# Designing an antibody Fv against a SPOR domain-containing protein

The target is a SPOR domain-containing protein from Brevibacillus.

Target sequence: MWVKWVSIHQSYGLPRAAEDYRQRLKLAHIRSRITSKKSGATFIYNLQVPIGEKDRALQVLHTMKKEMQL

Starting Fv, numbered sequentially along each chain: VH: EVQLVQSGAEVKKPGESLKISCKGSGYLSDVHFFGWVRQMPGKGLEWMGYIRPFFSLTRYSEKFKVQVTISADKSISTAYLQWSSLKASDTAMYYCARGKRPLSDSLVIDVWGQGTLVTVSS VL: DIVMTQTPLSLSVTPGQPASISCRSSQSFEGPEGNSFLHWYLQKPGQSPQLLIYEVSKRFSGVPDRFSGSGSGTDFTLKISRVEAEDVGVYYCMQSLQDPLTFGQGTKVEIK

This is the structural model for those sequences.
Amino acid sequence: MWVKWVSIHQSYGLPRAAEDYRQRLKLAHIRSRITSKKSGATFIYNLQVPIGEKDRALQVLHTMKKEMQL
Amino acid sequence: EVQLVQSGAEVKKPGESLKISCKGSGYLSDVHFFGWVRQMPGKGLEWMGYIRPFFSLTRYSEKFKVQVTISADKSISTAYLQWSSLKASDTAMYYCARGKRPLSDSLVIDVWGQGTLVTVSS
Amino acid sequence: DIVMTQTPLSLSVTPGQPASISCRSSQSFEGPEGNSFLHWYLQKPGQSPQLLIYEVSKRFSGVPDRFSGSGSGTDFTLKISRVEAEDVGVYYCMQSLQDPLTFGQGTKVEIK
Repeated sequence: MWVKWVSIHQSYGLPRAAEDYRQRLKLAHIRSRITSKKSGATFIYNLQVPIGEKDRALQVLHTMKKEMQL
Repeated sequence: EVQLVQSGAEVKKPGESLKISCKGSGYLSDVHFFGWVRQMPGKGLEWMGYIRPFFSLTRYSEKFKVQVTISADKSISTAYLQWSSLKASDTAMYYCARGKRPLSDSLVIDVWGQGTLVTVSS
Repeated sequence: DIVMTQTPLSLSVTPGQPASISCRSSQSFEGPEGNSFLHWYLQKPGQSPQLLIYEVSKRFSGVPDRFSGSGSGTDFTLKISRVEAEDVGVYYCMQSLQDPLTFGQGTKVEIK
């Protein structure tokens, strides 16, 4: 059975934010993965979830982003 | 607001061990990191490394990687900087720093401790 | 490691005059989030450092609007429109694009 993966966040240079979000998604029992792609002298990291989890995953990220504000 | 309170000044001899602490007030979660910054007398700021307590993730500047250990106890919002064998060249002010990631992938230090003066002399 | 080079290393300013501090990185901060990785700190005499400007141009809470930041790529600038006595200290830029985080050498600002 194949799964359609969709990107919900991109990190540049280092996967710091993508890794933090993935940990939060794991706690919410949402599958996720990080893929990478070279872009010039740096990398782009895509945080992906199954398309059926997209709305739930975005809600998790929204909550975490509120905690990150300065 | 959030404050970082560091342990008091230390006077040590070469070869002795030392562990200094930094206790943060307020909420600590997986968005935060604790860092350590060295300032040698009359010199600028040097980043030593940081810890992400909730991810058990530590990153060191290469210069300090084998010289110190950075650790944390998230249950009491406290970070530690530790030497197994001090040298005279470790004489410096050591600042604790706490920060978090803004909406970007960046890391920003928004709170600094008062500093811990460590003096290592014969 | 990314090297951050500040110029000048020392600056003596008449009160009320502007000041400008440059920070140049050894690696370009390109891409959609490139402006997210450069920050400015002030260490006043005898004090701990404090956050002044984050993400190139955003003033931290309580920072007067006479402080402004700009730049992109490899070149970043902190400006003080009118230097006051309370602005003396050492100004540091810091990059968070890559580990380890690195500071510039510092720019000491004095009143003459």

Every structure and outcome here is computed, and none has been measured.

## The loops facing target D20, Y12 and K65

The first variant carries heavy-chain R52D, at a CDR-H2 arginine that forms a salt bridge with target D20. It ranks worse than the starting design, which remains the incumbent, the best design so far. The variant cannot be placed reliably on the target, but a likely cause is that reversing the charge turns attraction to D20 into repulsion.

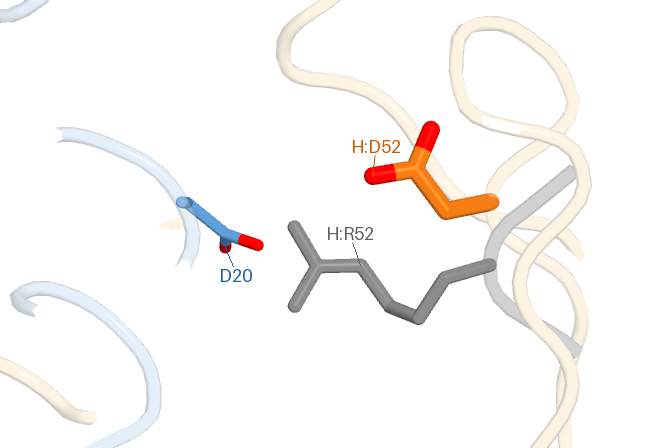
Heavy-chain R52D beside target D20, with the old side chain gray, the new one orange and the target blue. The close-ups each come from a single predicted structure, whose polar contacts are dashed; some don't hold up in repeat predictions, and the text doesn't count them.

Light-chain P32Y replaces a CDR-L1 proline that rests against target Y12. The variant ranks better and becomes the incumbent. The tyrosine lies against target loop residues G13 and L14, and light-chain F37 also reaches L14, although light-chain D99 loses its salt bridge to target R16. Better coverage of this loop may help, as may release from proline's backbone constraint.

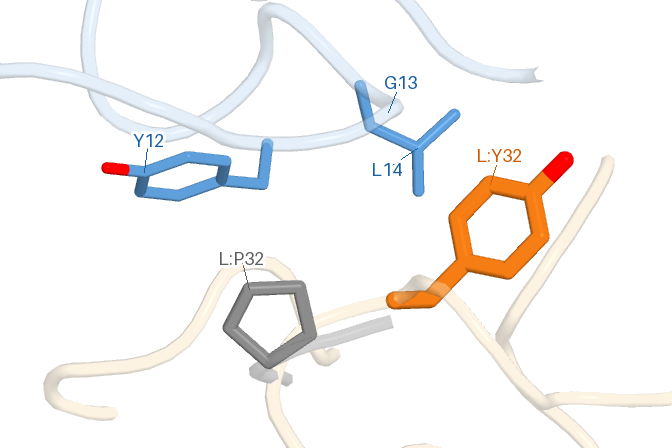
Light-chain P32Y with target Y12, G13 and L14, the old binder overlaid on the new pose.

In CDR-H3, heavy-chain L103P changes a leucine that touches target K65. The mutation is predicted to stabilize the complex and is carried forward. Proline meets target M68 and Q69 instead, and heavy-chain D105 regains a hydrogen bond to target S11. The ring may hold the loop in a shape that suits the end of the target helix.

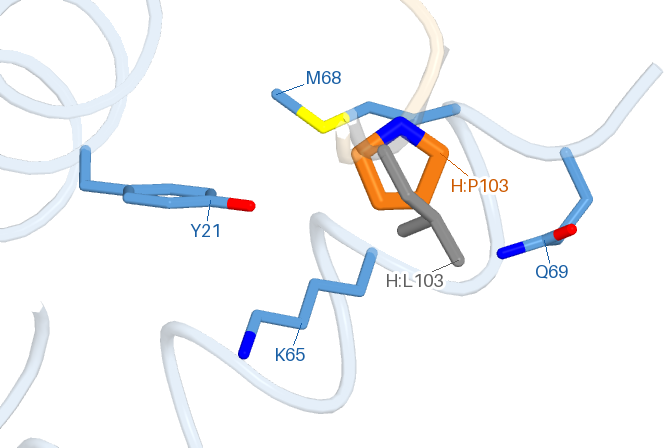
Heavy-chain L103P with target Y21, K65, M68 and Q69.

Light-chain Y32F removes the hydroxyl from the tyrosine lying against target G13 and L14. This variant ranks lower than the incumbent. Phenylalanine keeps no consistent contact with the target, which suggests that a purely hydrophobic ring suits this position poorly.

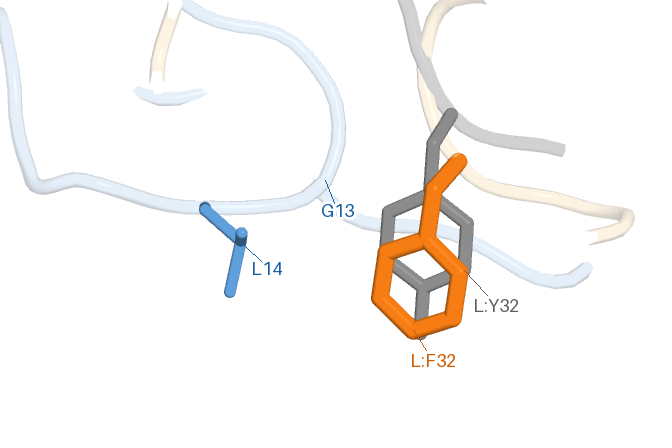
Light-chain Y32F with target G13 and L14.

## CDR-H1 and the CDR3 loops

Heavy-chain D30P replaces a CDR-H1 aspartate that pairs with target R24 while sitting near the like charge of target E67. The variant ranks far worse. Its placement is too uncertain to read contacts from, but proline removes both the charge and the backbone NH, so it may cost the salt bridge and distort the loop.

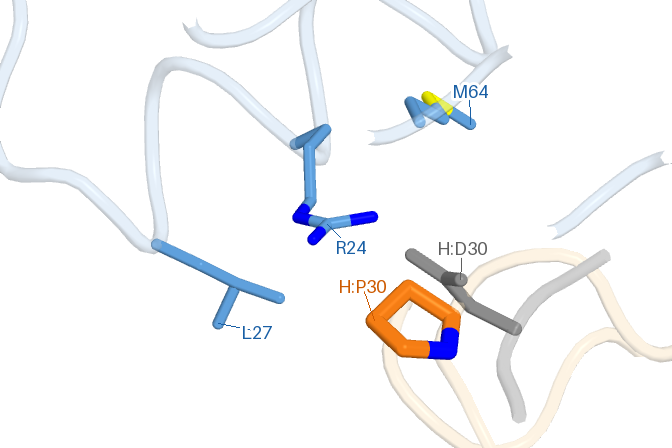
Heavy-chain D30P with target R24, L27 and M64.

Heavy-chain P102Y puts a large aromatic residue where a CDR-H3 proline only grazes target M68. It ranks lower. The tyrosine engages M68 no better, while heavy-chain K100 shifts its hydrogen bonds from the backbone of target E67 and Q69 to that of M68 and L70. The added bulk seems to disturb a neighbor for little return.

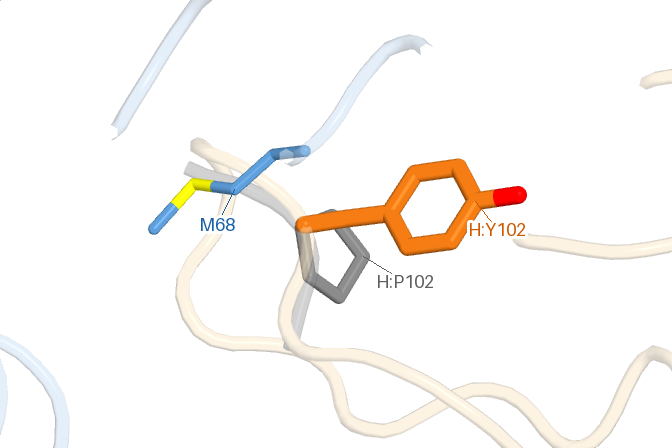
Heavy-chain P102Y with target M68.

Light-chain D99E lengthens a CDR-L3 aspartate that now just brushes target R16. The mutation is predicted to destabilize the complex. Glutamate reaches target L14, but heavy-chain D105 loses its own contact with L14 and its hydrogen bonding to R16. Even with the charge conserved, extra length may unsettle an adjacent loop.

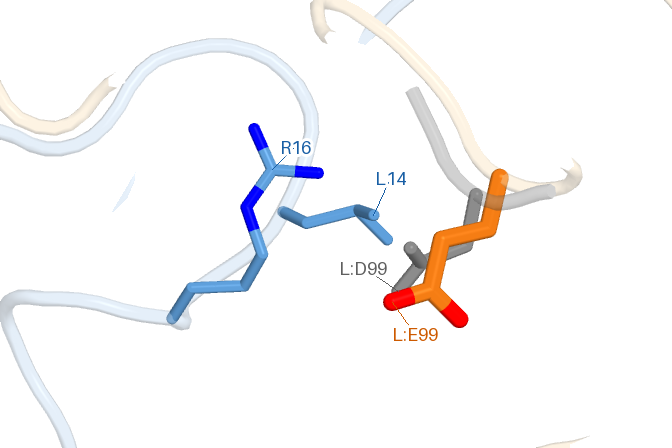
Light-chain D99E with target L14 and R16, the old binder overlaid on the new pose.

The next variant combines heavy-chain P102V and D105G in CDR-H3. The proline skims target M68, while the aspartate touches target L14 and R16 and hydrogen-bonds to S11 and the backbone of R16 and A17. The pair ranks far higher and becomes the incumbent. Valine settles against target L70, glycine makes only faint contact with R16 and A17, and heavy-chain R101 gains contact with M68. The benefit may come from hydrophobic contact with L70, from no longer stripping water off a carboxylate, or from glycine's flexibility. Neither mutation is tested alone, so neither can take the credit.

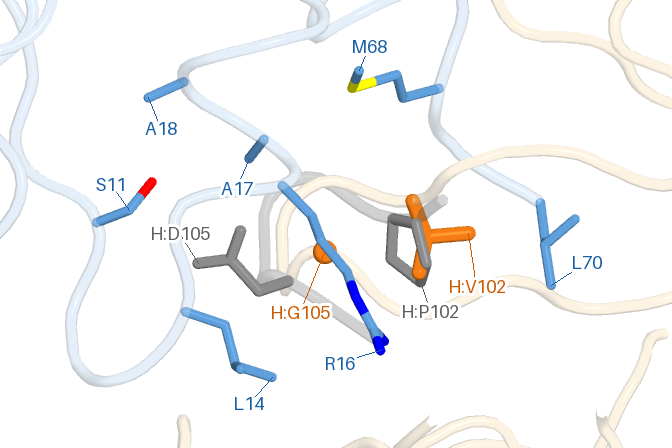
Heavy-chain P102V and D105G with target S11, L14, R16, A17, M68 and L70.

Heavy-chain S29V changes a CDR-H1 serine that hydrogen-bonds to target E67. The result ranks far lower. Valine hardly reaches E67, and heavy-chain R101 loses contact with target M68. A branched, nonpolar side chain cannot donate a hydrogen bond to glutamate, which probably accounts for part of the drop.

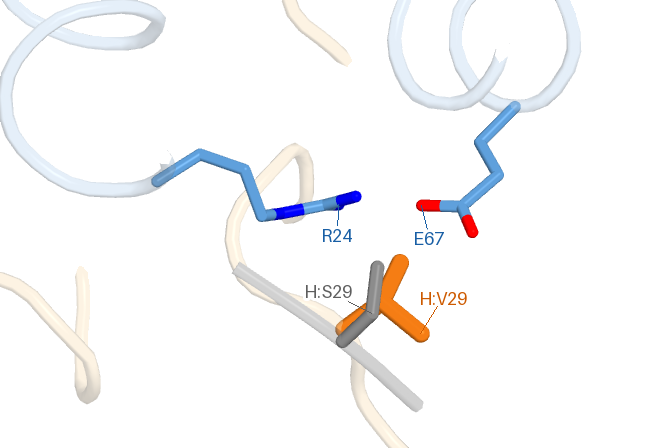
Heavy-chain S29V with target R24 and E67.

Heavy-chain D30T exchanges the aspartate paired with target R24 for a neutral, polar residue. This variant ranks worse. Threonine still touches R24 and hydrogen-bonds to it, but that apparently falls short of a salt bridge, even with the like charge near target E67 gone. Both substitutions at this position point to a preference for the acid.

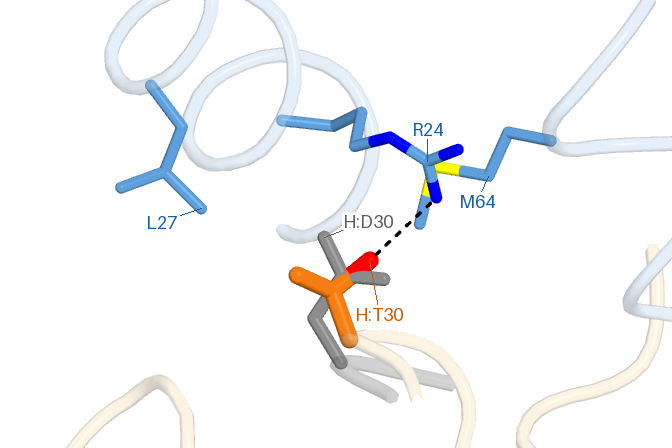
Heavy-chain D30T with target R24, L27 and M64.

Heavy-chain R101H shortens a CDR-H3 arginine that forms a salt bridge with target D20 and lies against M68 and the similarly charged R16. The change is predicted to destabilize the complex. Histidine hydrogen-bonds to D20 but reaches neither of the others, and heavy-chain F55 slips off D20. Arginine's reach and charge seem to outweigh any repulsion from R16.

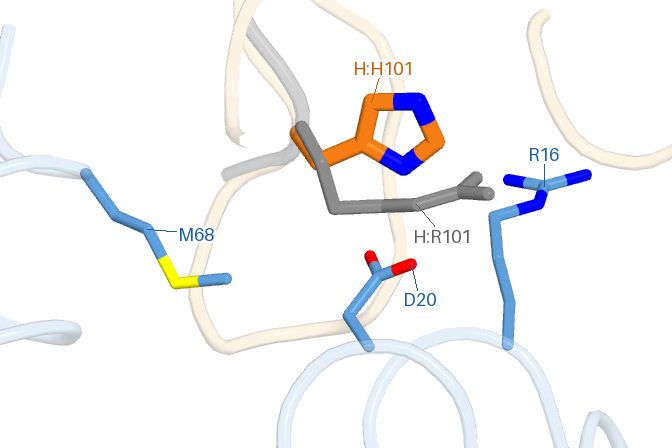
Heavy-chain R101H with target R16, D20 and M68.

## The surfaces around target L14, Q23 and L70

Light-chain Y32D puts a small acid in place of the tyrosine covering target G13 and L14. The variant ranks about the same, and the incumbent stays. Aspartate has no lasting target contact, and heavy-chain S29 loses its hydrogen bond to target E67, so the contacts do not explain the tie. Polarity may matter more here than the ring, although Y32F is compared in an earlier background.

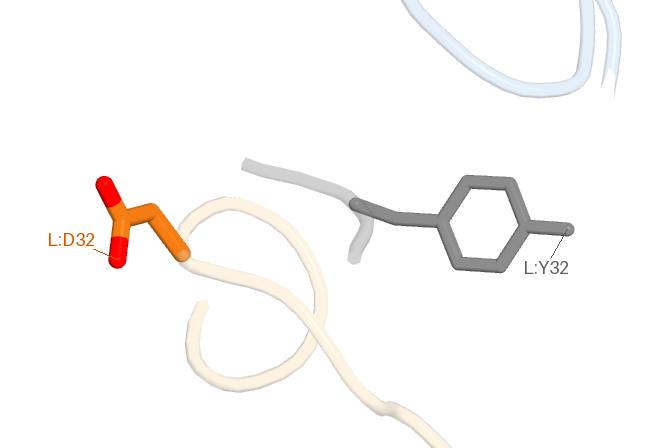
Light-chain Y32D, the old binder overlaid on the new pose, with no target residue near enough to draw.

Heavy-chain V102R comes together with light-chain F29L. The valine touches target L70, whereas the CDR-L1 phenylalanine has no regular partner on the target. The ranking is essentially unchanged, and neither mutation is kept. Arginine retains the L70 contact and hydrogen-bonds to target Q69 and the M68 backbone, while leucine stays disengaged. Loss of the bond between heavy-chain S29 and target E67 may offset these gains, but the two mutations' effects cannot be separated.

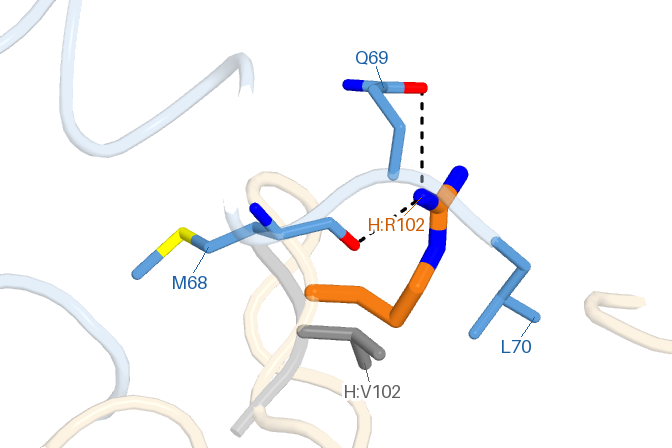
Heavy-chain V102R with target M68, Q69 and L70.

Heavy-chain F55N replaces a CDR-H2 ring that lies across target helix residues D20 and Q23. It ranks lower than the incumbent. Asparagine makes no persistent contact, probably because it is too small to cover the same stretch of helix.

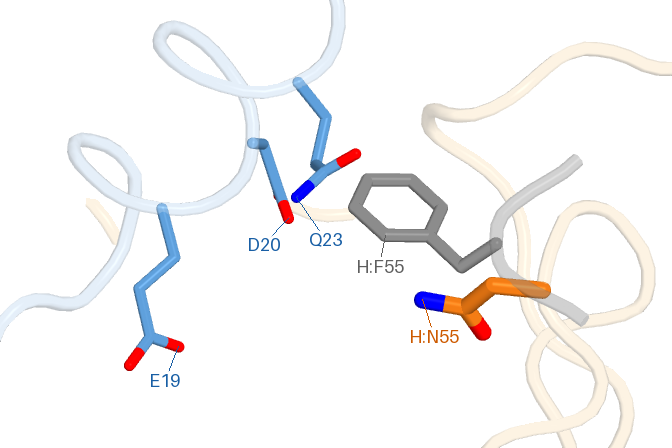
Heavy-chain F55N with target E19, D20 and Q23.

Light-chain Y54M alters a framework tyrosine that leans on target L70. The variant ranks worse. Methionine still touches L70, and although heavy-chain R101 loses target M68, the contacts offer little explanation. A rigid ring may support the leucine better than a flexible chain does.

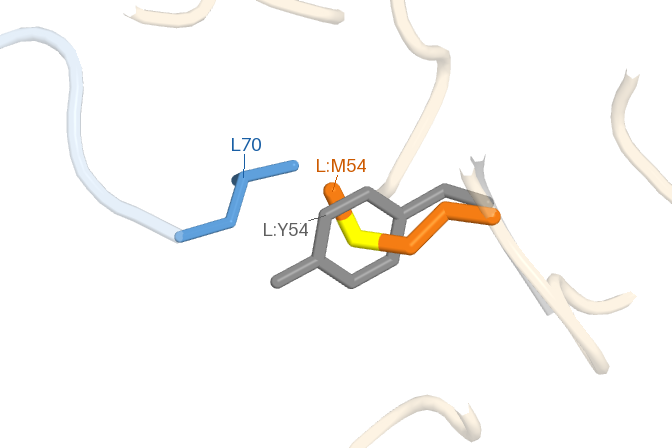
Light-chain Y54M with target L70.

## The interface as a whole

The best design carries light-chain P32Y and heavy-chain P102V, L103P and D105G. It ranks far better than the start, and its interface is predicted with moderate confidence.

Final sequence: VH: EVQLVQSGAEVKKPGESLKISCKGSGYLSDVHFFGWVRQMPGKGLEWMGYIRPFFSLTRYSEKFKVQVTISADKSISTAYLQWSSLKASDTAMYYCARGKRVPSGSLVIDVWGQGTLVTVSS VL: DIVMTQTPLSLSVTPGQPASISCRSSQSFEGYEGNSFLHWYLQKPGQSPQLLIYEVSKRFSGVPDRFSGSGSGTDFTLKISRVEAEDVGVYYCMQSLQDPLTFGQGTKVEIK

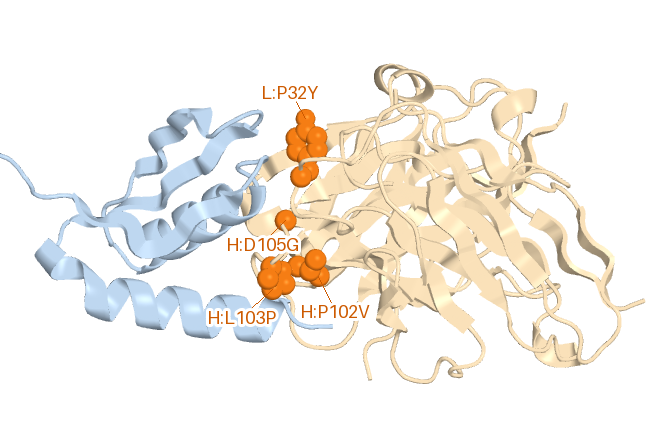
The final complex, with the target pale blue, the binder pale orange and the side chains that differ from the start as orange spheres.

Against this target, the predictions favor complementary charges along the helix bearing D20 and R24: arginines at heavy-chain 52 and 101 for D20, and aspartate at heavy-chain 30 for R24. They also favor an aromatic ring at heavy-chain 55 across that helix, and a small hydrogen-bond donor at heavy-chain 29 near target E67.

At the target's C-terminal end, the preferred arrangement has proline at heavy-chain 103 against M68 and tyrosine at light-chain 54 against L70. Valine at heavy-chain 102 and glycine at 105 are favored as a pair. Heavy-chain V31 and K100 also contact this end, though no variant tests them. Near target L14, light-chain 32 does about equally well with tyrosine or aspartate.

The predictions most strongly disfavor proline at heavy-chain 30 and valine at heavy-chain 29. They also argue against removing or reversing the charges paired with target D20 and R24, giving up the rings at heavy-chain 55 and light-chain 54, and introducing tyrosine at heavy-chain 102, phenylalanine at light-chain 32 or glutamate at light-chain 99.